# Nanobody mutations at the surface of a five-fold beta-flower protein

The only arginine in the target, a five-fold beta-flower protein from Fulvivirga, sits on a loop in the binding site, among leucines and isoleucines contributed by strands, loops and a C-terminal helix. The binder is a 125-residue nanobody (VHH), numbered sequentially and not by an antibody scheme. All structures and binding effects described here are predicted by computation, not measured.

Target sequence: MIEVKNNSGQVLFKIENNTLTNNQGQELLFLDDGTVKNAGGRTLLTINGKDAISIMDDKPIISCVDGNIINLSGQVIGKVEGATTQEEMTFGAGGYILLA

Starting nanobody: QVQLVESGGGSVQAGGSLRLSCAASGSLSDFVIVGWFRQAPGKEREGVAALFVRNGFKYYANSVKGRFTVSLDNAKNTVYLQMNSLKPEDTALYYCAAFGASLDYGNQLLENDYWGQGTQVTVSA

Structure prediction before any mutation:
Amino acid sequence: MIEVKNNSGQVLFKIENNTLTNNQGQELLFLDDGTVKNAGGRTLLTINGKDAISIMDDKPIISCVDGNIINLSGQVIGKVEGATTQEEMTFGAGGYILLA
Amino acid sequence: QVQLVESGGGSVQAGGSLRLSCAASGSLSDFVIVGWFRQAPGKEREGVAALFVRNGFKYYANSVKGRFTVSLDNAKNTVYLQMNSLKPEDTALYYCAAFGASLDYGNQLLENDYWGQGTQVTVSA
């Protein structure tokens, strides 16, 4: 069970089976072959290592380093806990910046 | 269903300005990304500027940074693109788009992708 948390420790989202859900159980985002997609299959972000990459200009918009969600100013704004891969961590950070 | 209607396109000399508007028939607050794309003849459609609705984060293509500004008027349910210092290379059909994450229970507005019909911008040398 992967949890995406804000800095207050509140669980905002969960990730299981490459699917990000909210606390109401709604499936919101899907990890598919290095991409973050909505339910209709639209790619919203791509993943390159620690970085989630904008579809607009191929540049990072958020990063996840050692479970810390880091914005472009270098501030830790949340945390991804329980992930076993970098891709899962970056997916969680991508969900945070799109949905939180 | 959400309908997106663009306006404000037209012809302008290089160095001029235009302001595009995209009025939505439904709430834009239910989407994840709202923004502007463009397509010039013979080229692929490209992203121009976008706003991440939930947190206000804005993205701009490198070719328009410093010249274009995207904004959202929540009260009017309208997205704007202010285009300054226009160049002939900005000539294109400009589309408004809104992307959702998933269908909301009881709200069918989130078919994930909504596009306007486009508004033409032509910049003369």
């Amino acid at each position: 069970m992967i949890e995406v948390k804000n800095n207050s420790g509140q669980v905002l989202f969960k990730i299981e089976n490459n699917t990000l859900t909210n606390n109401q159980g709604q499936e919101l985002l899907f990890l598919d072959d290095g991409t973050v997609k909505n339910a209709g299959g639209r790619t919203l972000l791509t993943i390159n290592g620690k970085d989630a990459i904008s579809i607009m200009d191929d540049k990072p918009i958020i990063s996840c380093v050692d479970g810390n969600i880091i914005n472009l100013s270098g501030q830790v704004i949340g945390k991804v806990e329980g992930a076993t891969t970098q891709e899962e961590m970056t997916f969680g950070a991508g969900g945070y910046i799109l949905l939180a | 269903q959400v309908q997106l209607v663009e306006s404000g396109g037209g012809s302008v000399q290089a160095g001029g300005s235009l302001r595009l508007s995209c009025a939505a028939s439904g709430s834009l607050s239910d989407f994840v990304i709202v923004g502007w794309f463009r397509q010039a003849p013979g080229k692929e459609r490209e992203g121009v500027a976008a706003l991440f609705v939930r947190n206000g984060f804005k993205y701009y293509a490198n070719s328009v940074k410093g010249r274009f500004t995207v904004s959202l008027d929540n009260a009017k349910n309208t997205v704007y693109l202010q285009m300054n210092s226009l160049k002939p290379e900005d000539t294109a059909l400009y589309y408004c788009a809104a992307f959702g994450a998933s269908l909301d229970y009881g709200n069918q507005l989130l078919e994930n992708d909504y596009w306007g019909q486009g508004t033409q911008v032509t910049v003369s040398a």

In the starting model, that arginine, target R42, meets F99 and D113 of the nanobody's CDR3. V32 and I33 of CDR1 rest on target L98, while CDR2 spreads across the target's helix and the region from S54 to I61. Each candidate is built on, and compared with, the baseline, meaning the best design up to that point.

## D113L

D113L, in CDR3, is disfavored by the calculation. The original aspartate lies against target R42 and forms a salt bridge with it. With leucine, the complex cannot be modelled with confidence, so there are no new contacts to interpret. Leucine is of similar size but cannot pair with a positive charge, which makes the missing salt bridge a likely cause. D113 is retained.

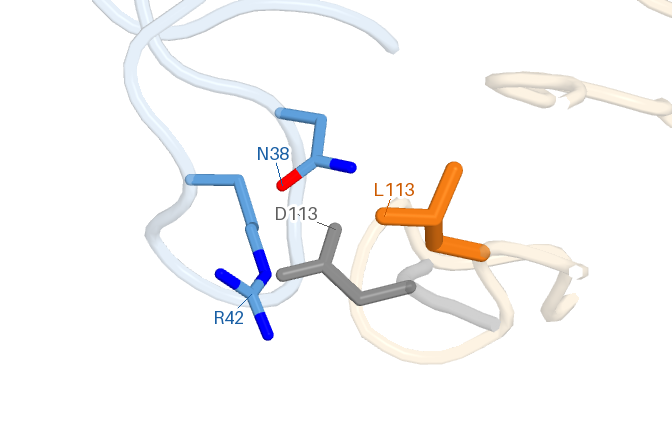
D113L is shown with target N38 and R42, with the old side chain in gray, the new one in orange and target residues in blue. Only one of the repeated predictions is pictured each time, with dashes for its possible hydrogen bonds; the description keeps to bonds found in a majority of the models.

## F99Y

F99Y, also in CDR3, leaves the modelled interaction about as strong as before. Phenylalanine rests against target R42 and L44. Tyrosine keeps both, reaches target I55 and makes a hydrogen bond to R42. These additions bring no net advantage, perhaps because a hydroxyl entering an interface must give up its bonds to water. The baseline keeps F99.

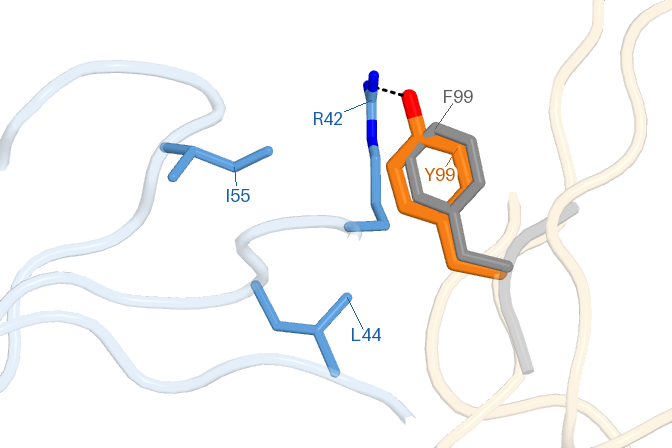
F99Y is shown with target R42, L44 and I55.

## F52W/R54I

With the CDR2 pair F52W/R54I, the modelled interaction gets weaker. In the baseline, F52 lies against the hydrophobic target residues I61 and L98, and R54 contacts L99 in the helix. The candidate has no reliable bound arrangement. Tryptophan may be too large for the space at 52, or branched isoleucine may fit poorly at 54, but the two effects cannot be separated. Neither mutation is kept.

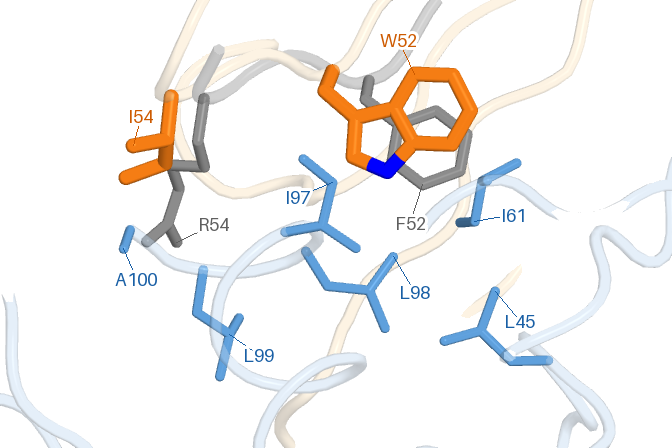
F52W/R54I is shown with target L45, I61, I97, L98, L99 and A100.

## S102F

The calculation is essentially indifferent to S102F. This CDR3 serine only grazes target E27, L28 and A39, and the phenylalanine that replaces it makes no consistent contact with the target. A large hydrophobic ring apparently finds nothing to settle against here, and S102 stays.

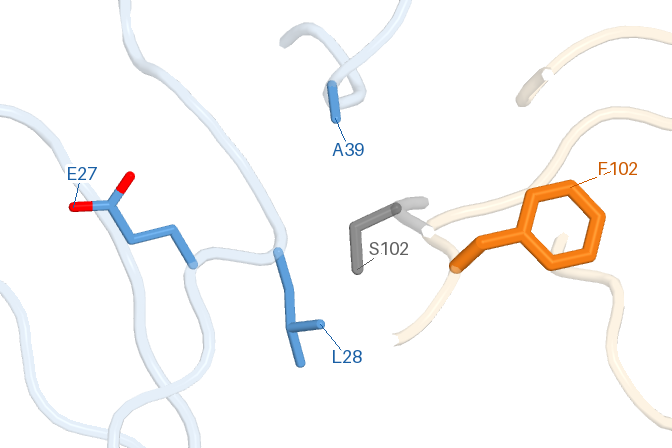
S102F is shown with target E27, L28 and A39.

## S102M

S102M, at the same position, produces no appreciable change in the modelled interaction. Methionine brushes target E27 and A39 and loses serine's marginal contact with L28. Since a flexible chain does no better than a rigid ring, added hydrophobic bulk seems to offer little at this spot. The baseline is unchanged.

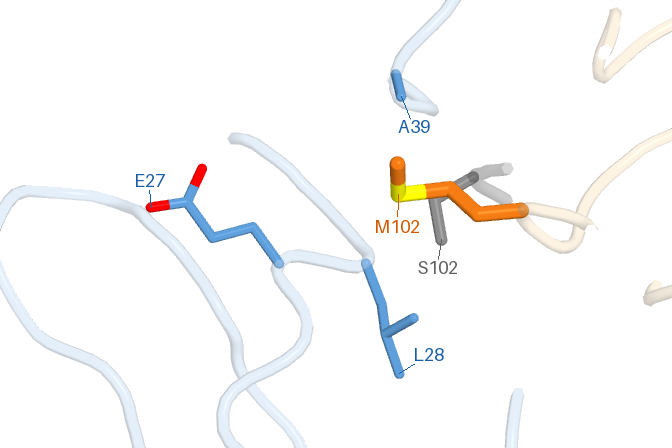
S102M is shown with target E27, L28 and A39.

## V32R

The CDR1 mutation V32R makes the modelled interaction weaker. Valine sits against target L98, a pairing of compact nonpolar side chains. With arginine, the calculation finds no dependable placement for the nanobody. A long, charged side chain is plausibly hard to accommodate beside the leucine, although size and charge could each be responsible. V32 remains.

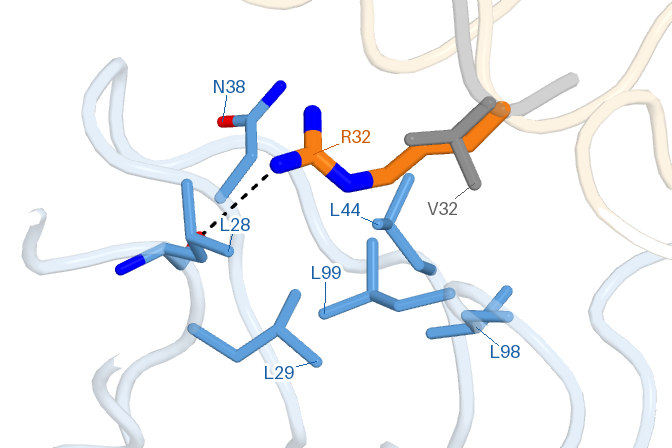
V32R is shown with target L28, L29, N38, L44, L98 and L99.

## N55I

N55I, in CDR2, is neither favored nor disfavored. Asparagine makes a hydrogen bond to the backbone of target I97, whereas isoleucine makes a nonpolar contact with the same residue. One kind of interaction appears to compensate for the other, suggesting that the position accepts either chemistry. The mutation is not adopted.

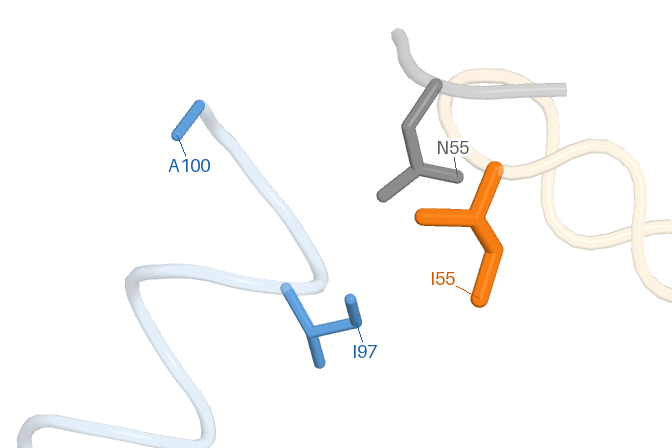
N55I is shown with target I97 and A100.

## R54A/D104S

For R54A/D104S, the modelled interaction stays roughly level with the baseline. In CDR2, R54 rests on target L99, while alanine only skims L98 and A100. In CDR3, D104 has no persistent partner, and serine comes just within reach of target Q26. Neither original side chain seems essential in this background, though opposing effects could cancel. Both mutations are set aside.

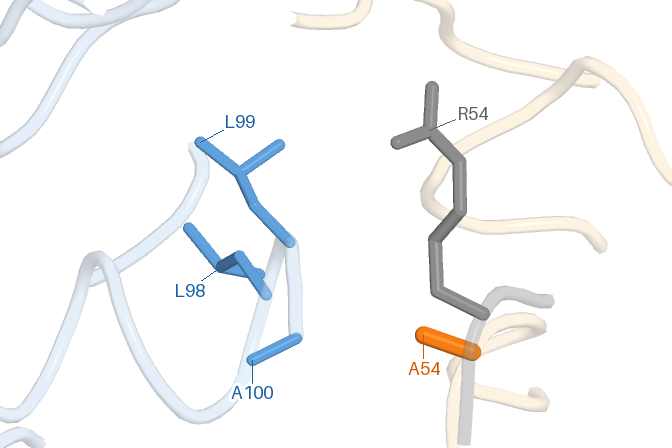
R54A is shown with target L98, L99 and A100.

## N112T

N112T, in CDR3, is favored by the calculation. Asparagine makes only glancing contact with target N38, A39 and G40. Threonine fits against this stretch and forms a hydrogen bond to N38. Its short, branched side chain offers both a hydroxyl and a methyl group, which probably suits a surface made of an amide and small residues.

Elsewhere, nanobody R54 gains contact with target L98 and nanobody N55 settles against I97, while framework F37 loses contact with target M56. A small shift of the whole nanobody may therefore contribute. N112T enters the baseline.

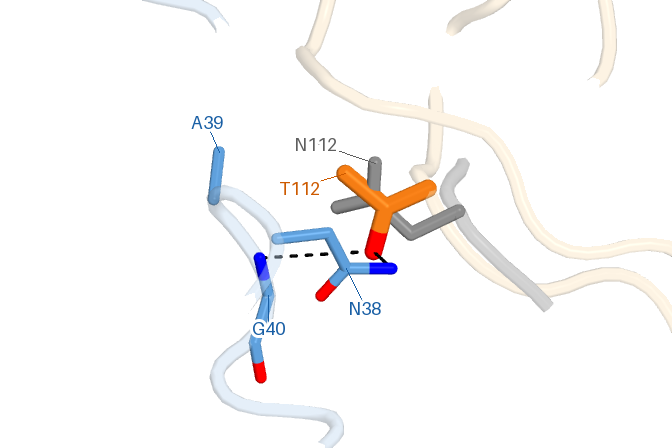
N112T is shown with target N38, A39 and G40.

## F99Y with T112 present

Applied to the new baseline, F99Y is strongly disfavored. F99 now rests on target R42 alone, and the tyrosine variant yields no trustworthy complex. The same mutation was neutral alongside N112, so its effect depends on the background. The arrangement adopted with T112 may leave less room for the hydroxyl, but the contacts do not establish this. F99 is kept.

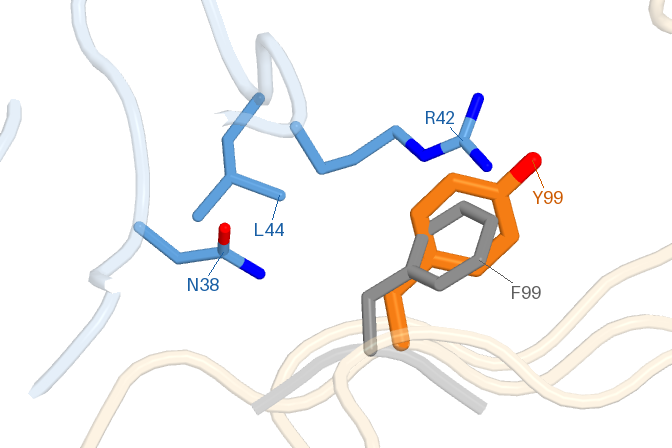
F99Y is shown with target N38, R42 and L44.

## F52Y/N55F

The modelled interaction gets stronger with F52Y/N55F, both in CDR2. F52 contacts target I61 and L98. Tyrosine keeps L98, contacts S54 in place of I61, and forms hydrogen bonds to the backbone of target L44 and I55. Its hydroxyl thus finds polar partners among otherwise hydrophobic residues. At nanobody position 55, phenylalanine gives up asparagine's hydrogen bond to the target I97 backbone but still lies against that residue.

The changes extend beyond CDR2. Nanobody V32 reaches target L44, and S102 gains hydrogen bonding to the L28 backbone, including a bond between the two main chains. Meanwhile, A101 loses its backbone bond to target A39, and T112 draws away from A39 and G40. This comparison cannot apportion the benefit between the mutations, and both are carried forward.

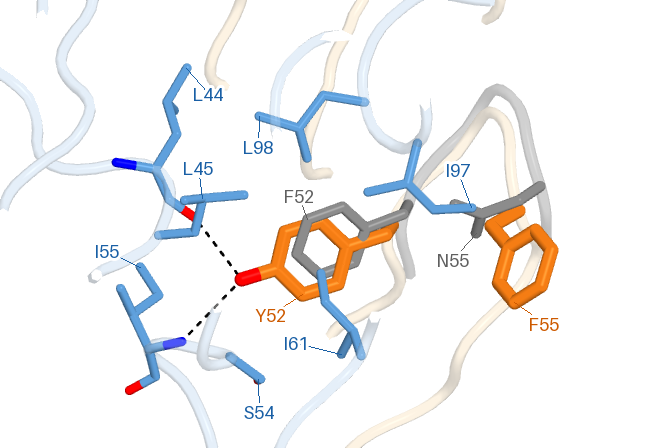
F52Y/N55F is shown with target L44, L45, S54, I55, I61, I97 and L98.

## R54W

The calculation disfavors R54W. Tryptophan contacts the same helix residues as the CDR2 arginine, target L98 and L99, so its larger ring system recruits no new partner. In CDR3, S102 loses hydrogen bonds to the backbone of target L28 and A39. The rigid ring may nudge the nanobody enough to disturb these bonds on another loop. R54 stays in the baseline.

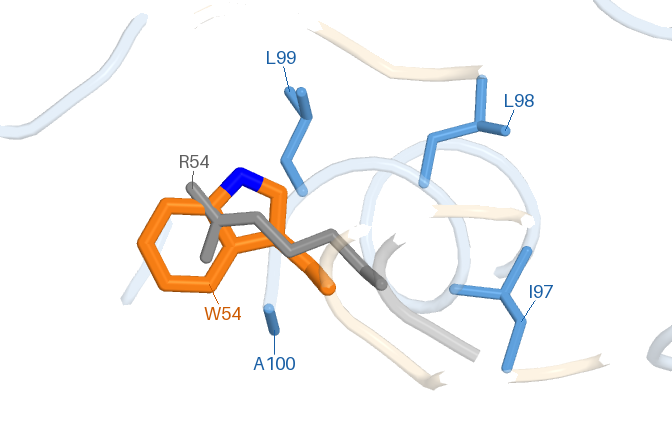
R54W is shown with target I97, L98, L99 and A100.

## Y52Q/A101K

Y52Q/A101K, spanning CDR2 and CDR3, makes the modelled interaction much weaker. In the baseline, Y52 bonds to the backbone of target L44 and I55 and lies against S54 and L98, while A101 sits against target L28. No convincing complex emerges for the candidate. Glutamine can form hydrogen bonds but lacks tyrosine's ring and reach, and lysine puts a long, charged chain beside a leucine. Either could account for the result, and both are discarded.

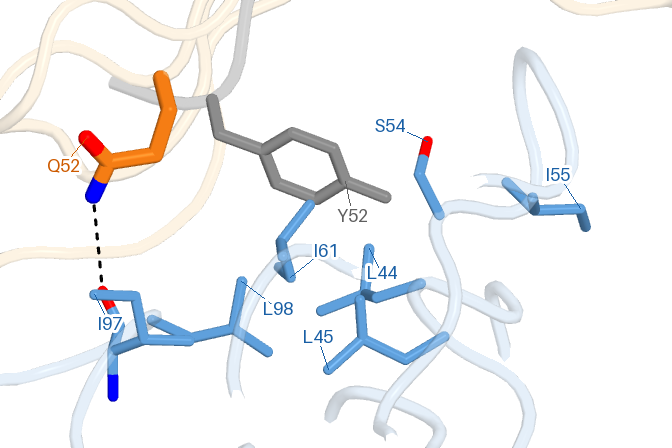
Y52Q is shown with target L44, L45, S54, I55, I61, I97 and L98.

## F55Y

F55Y makes little difference to the modelled interaction. The CDR2 phenylalanine contacts target I97, and tyrosine extends this to I61 and L72, with no hydrogen bond to the target from its hydroxyl. As with N55I, the position appears tolerant, and touching more residues does not by itself help. The baseline retains F55.

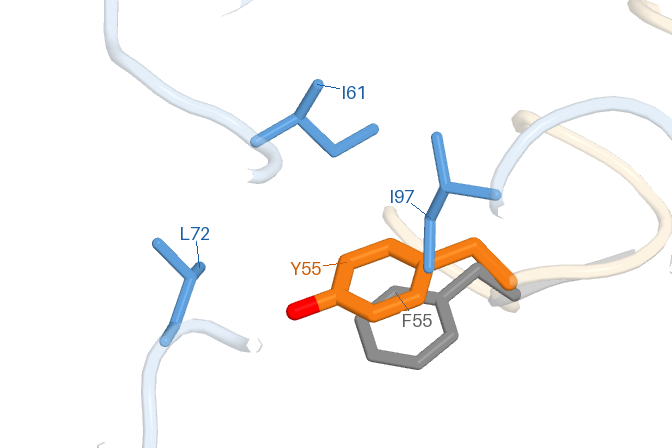
F55Y is shown with target I61, L72 and I97.

## F57L

F57L, in CDR2, is strongly favored by the calculation. Phenylalanine lies against target I61 and L72. Leucine keeps I61 but exchanges L72 for I97 in the helix. Elsewhere, nanobody F37 regains target M56, R54 reaches A100, and Y59 contacts target K59. The smaller, branched side chain probably fits better between the isoleucines and lets the surrounding surfaces close together. F57L joins the baseline.

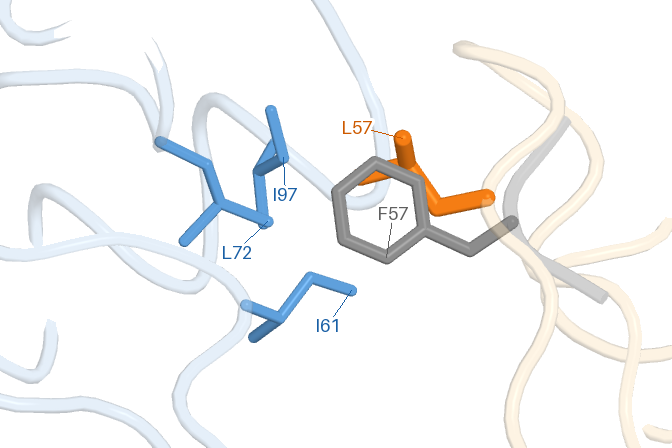
F57L is shown with target I61, L72 and I97.

## Y52F

With Y52F, the modelled interaction becomes far weaker. Phenylalanine preserves tyrosine's contacts with target L45, I61 and L98, but loses S54 and the hydrogen bonds to the L44 and I55 backbone. Other contacts also disappear: nanobody I33 with target I55, R54 with L98, and framework K65 with target D57.

Because only the hydroxyl is removed, this candidate isolates its importance in the current background. It likely anchors CDR2 and helps hold the neighboring contacts in place. Y52 is retained.

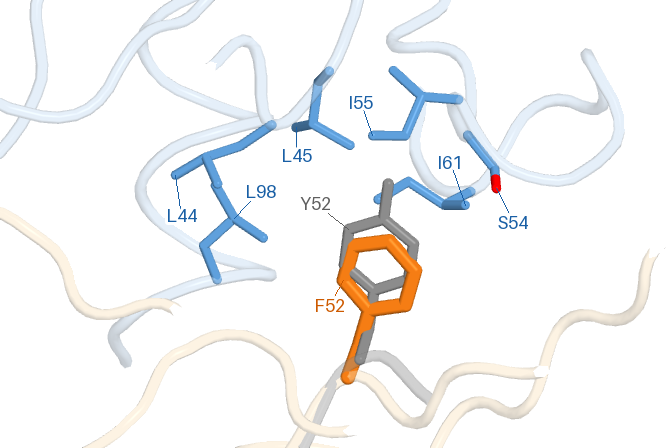
Y52F is shown with target L44, L45, S54, I55, I61 and L98.

## The resulting design

The best design overall carries F52Y/N55F/F57L/N112T. Its interface is modelled with confidence, and its predicted interaction is much stronger than that of the starting nanobody.

Final nanobody: QVQLVESGGGSVQAGGSLRLSCAASGSLSDFVIVGWFRQAPGKEREGVAALYVRFGLKYYANSVKGRFTVSLDNAKNTVYLQMNSLKPEDTALYYCAAFGASLDYGNQLLETDYWGQGTQVTVSA

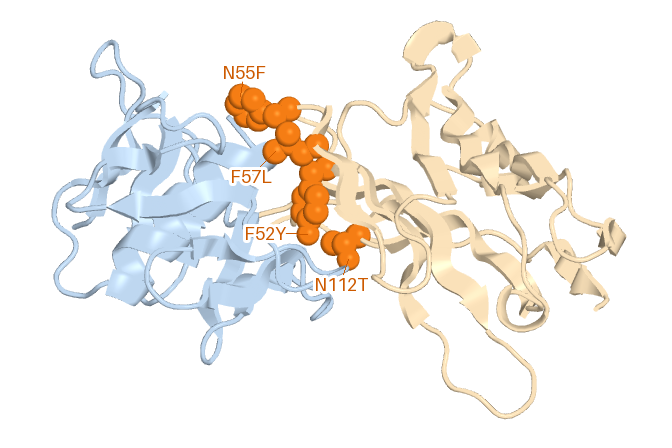
The whole final complex is shown with the target in pale blue, the nanobody in pale orange and the side chains that differ from the start as orange spheres.

## What the predictions favor at this site

On the hydrophobic part of the site, the predictions favor well-fitted side chains with a precisely placed polar group. The clearest preferences are in CDR2: tyrosine at 52, bonding to the backbone of target L44 and I55, and leucine at 57, against I61 and I97. Position 55 is more permissive, with either phenylalanine or tyrosine covering I97. Compact nonpolar residues at nanobody positions 32, 33 and 101 meet target L98, L44 and L28, respectively. Nanobody F37, A50 and Y59 surround target M56, though these positions are not varied.

Around target R42 and N38, the predictions favor an acidic side chain at 113 for the salt bridge, phenylalanine at 99 against the arginine, and a short hydrogen-bonding threonine at 112. Serine at 102 bonds to the backbone of target L28 and A39 in the final model, and larger hydrophobic replacements offer no gain in the starting background.

The calculations argue against removing the hydroxyl at 52 or the charge at 113, against arginine at 32 or tryptophan at 54, and against tyrosine at 99 when T112 is present. F52W/R54I and Y52Q/A101K are disfavored as pairs. Added bulk alone is not rewarded, and a mutation that is neutral in one background needs checking again in the next.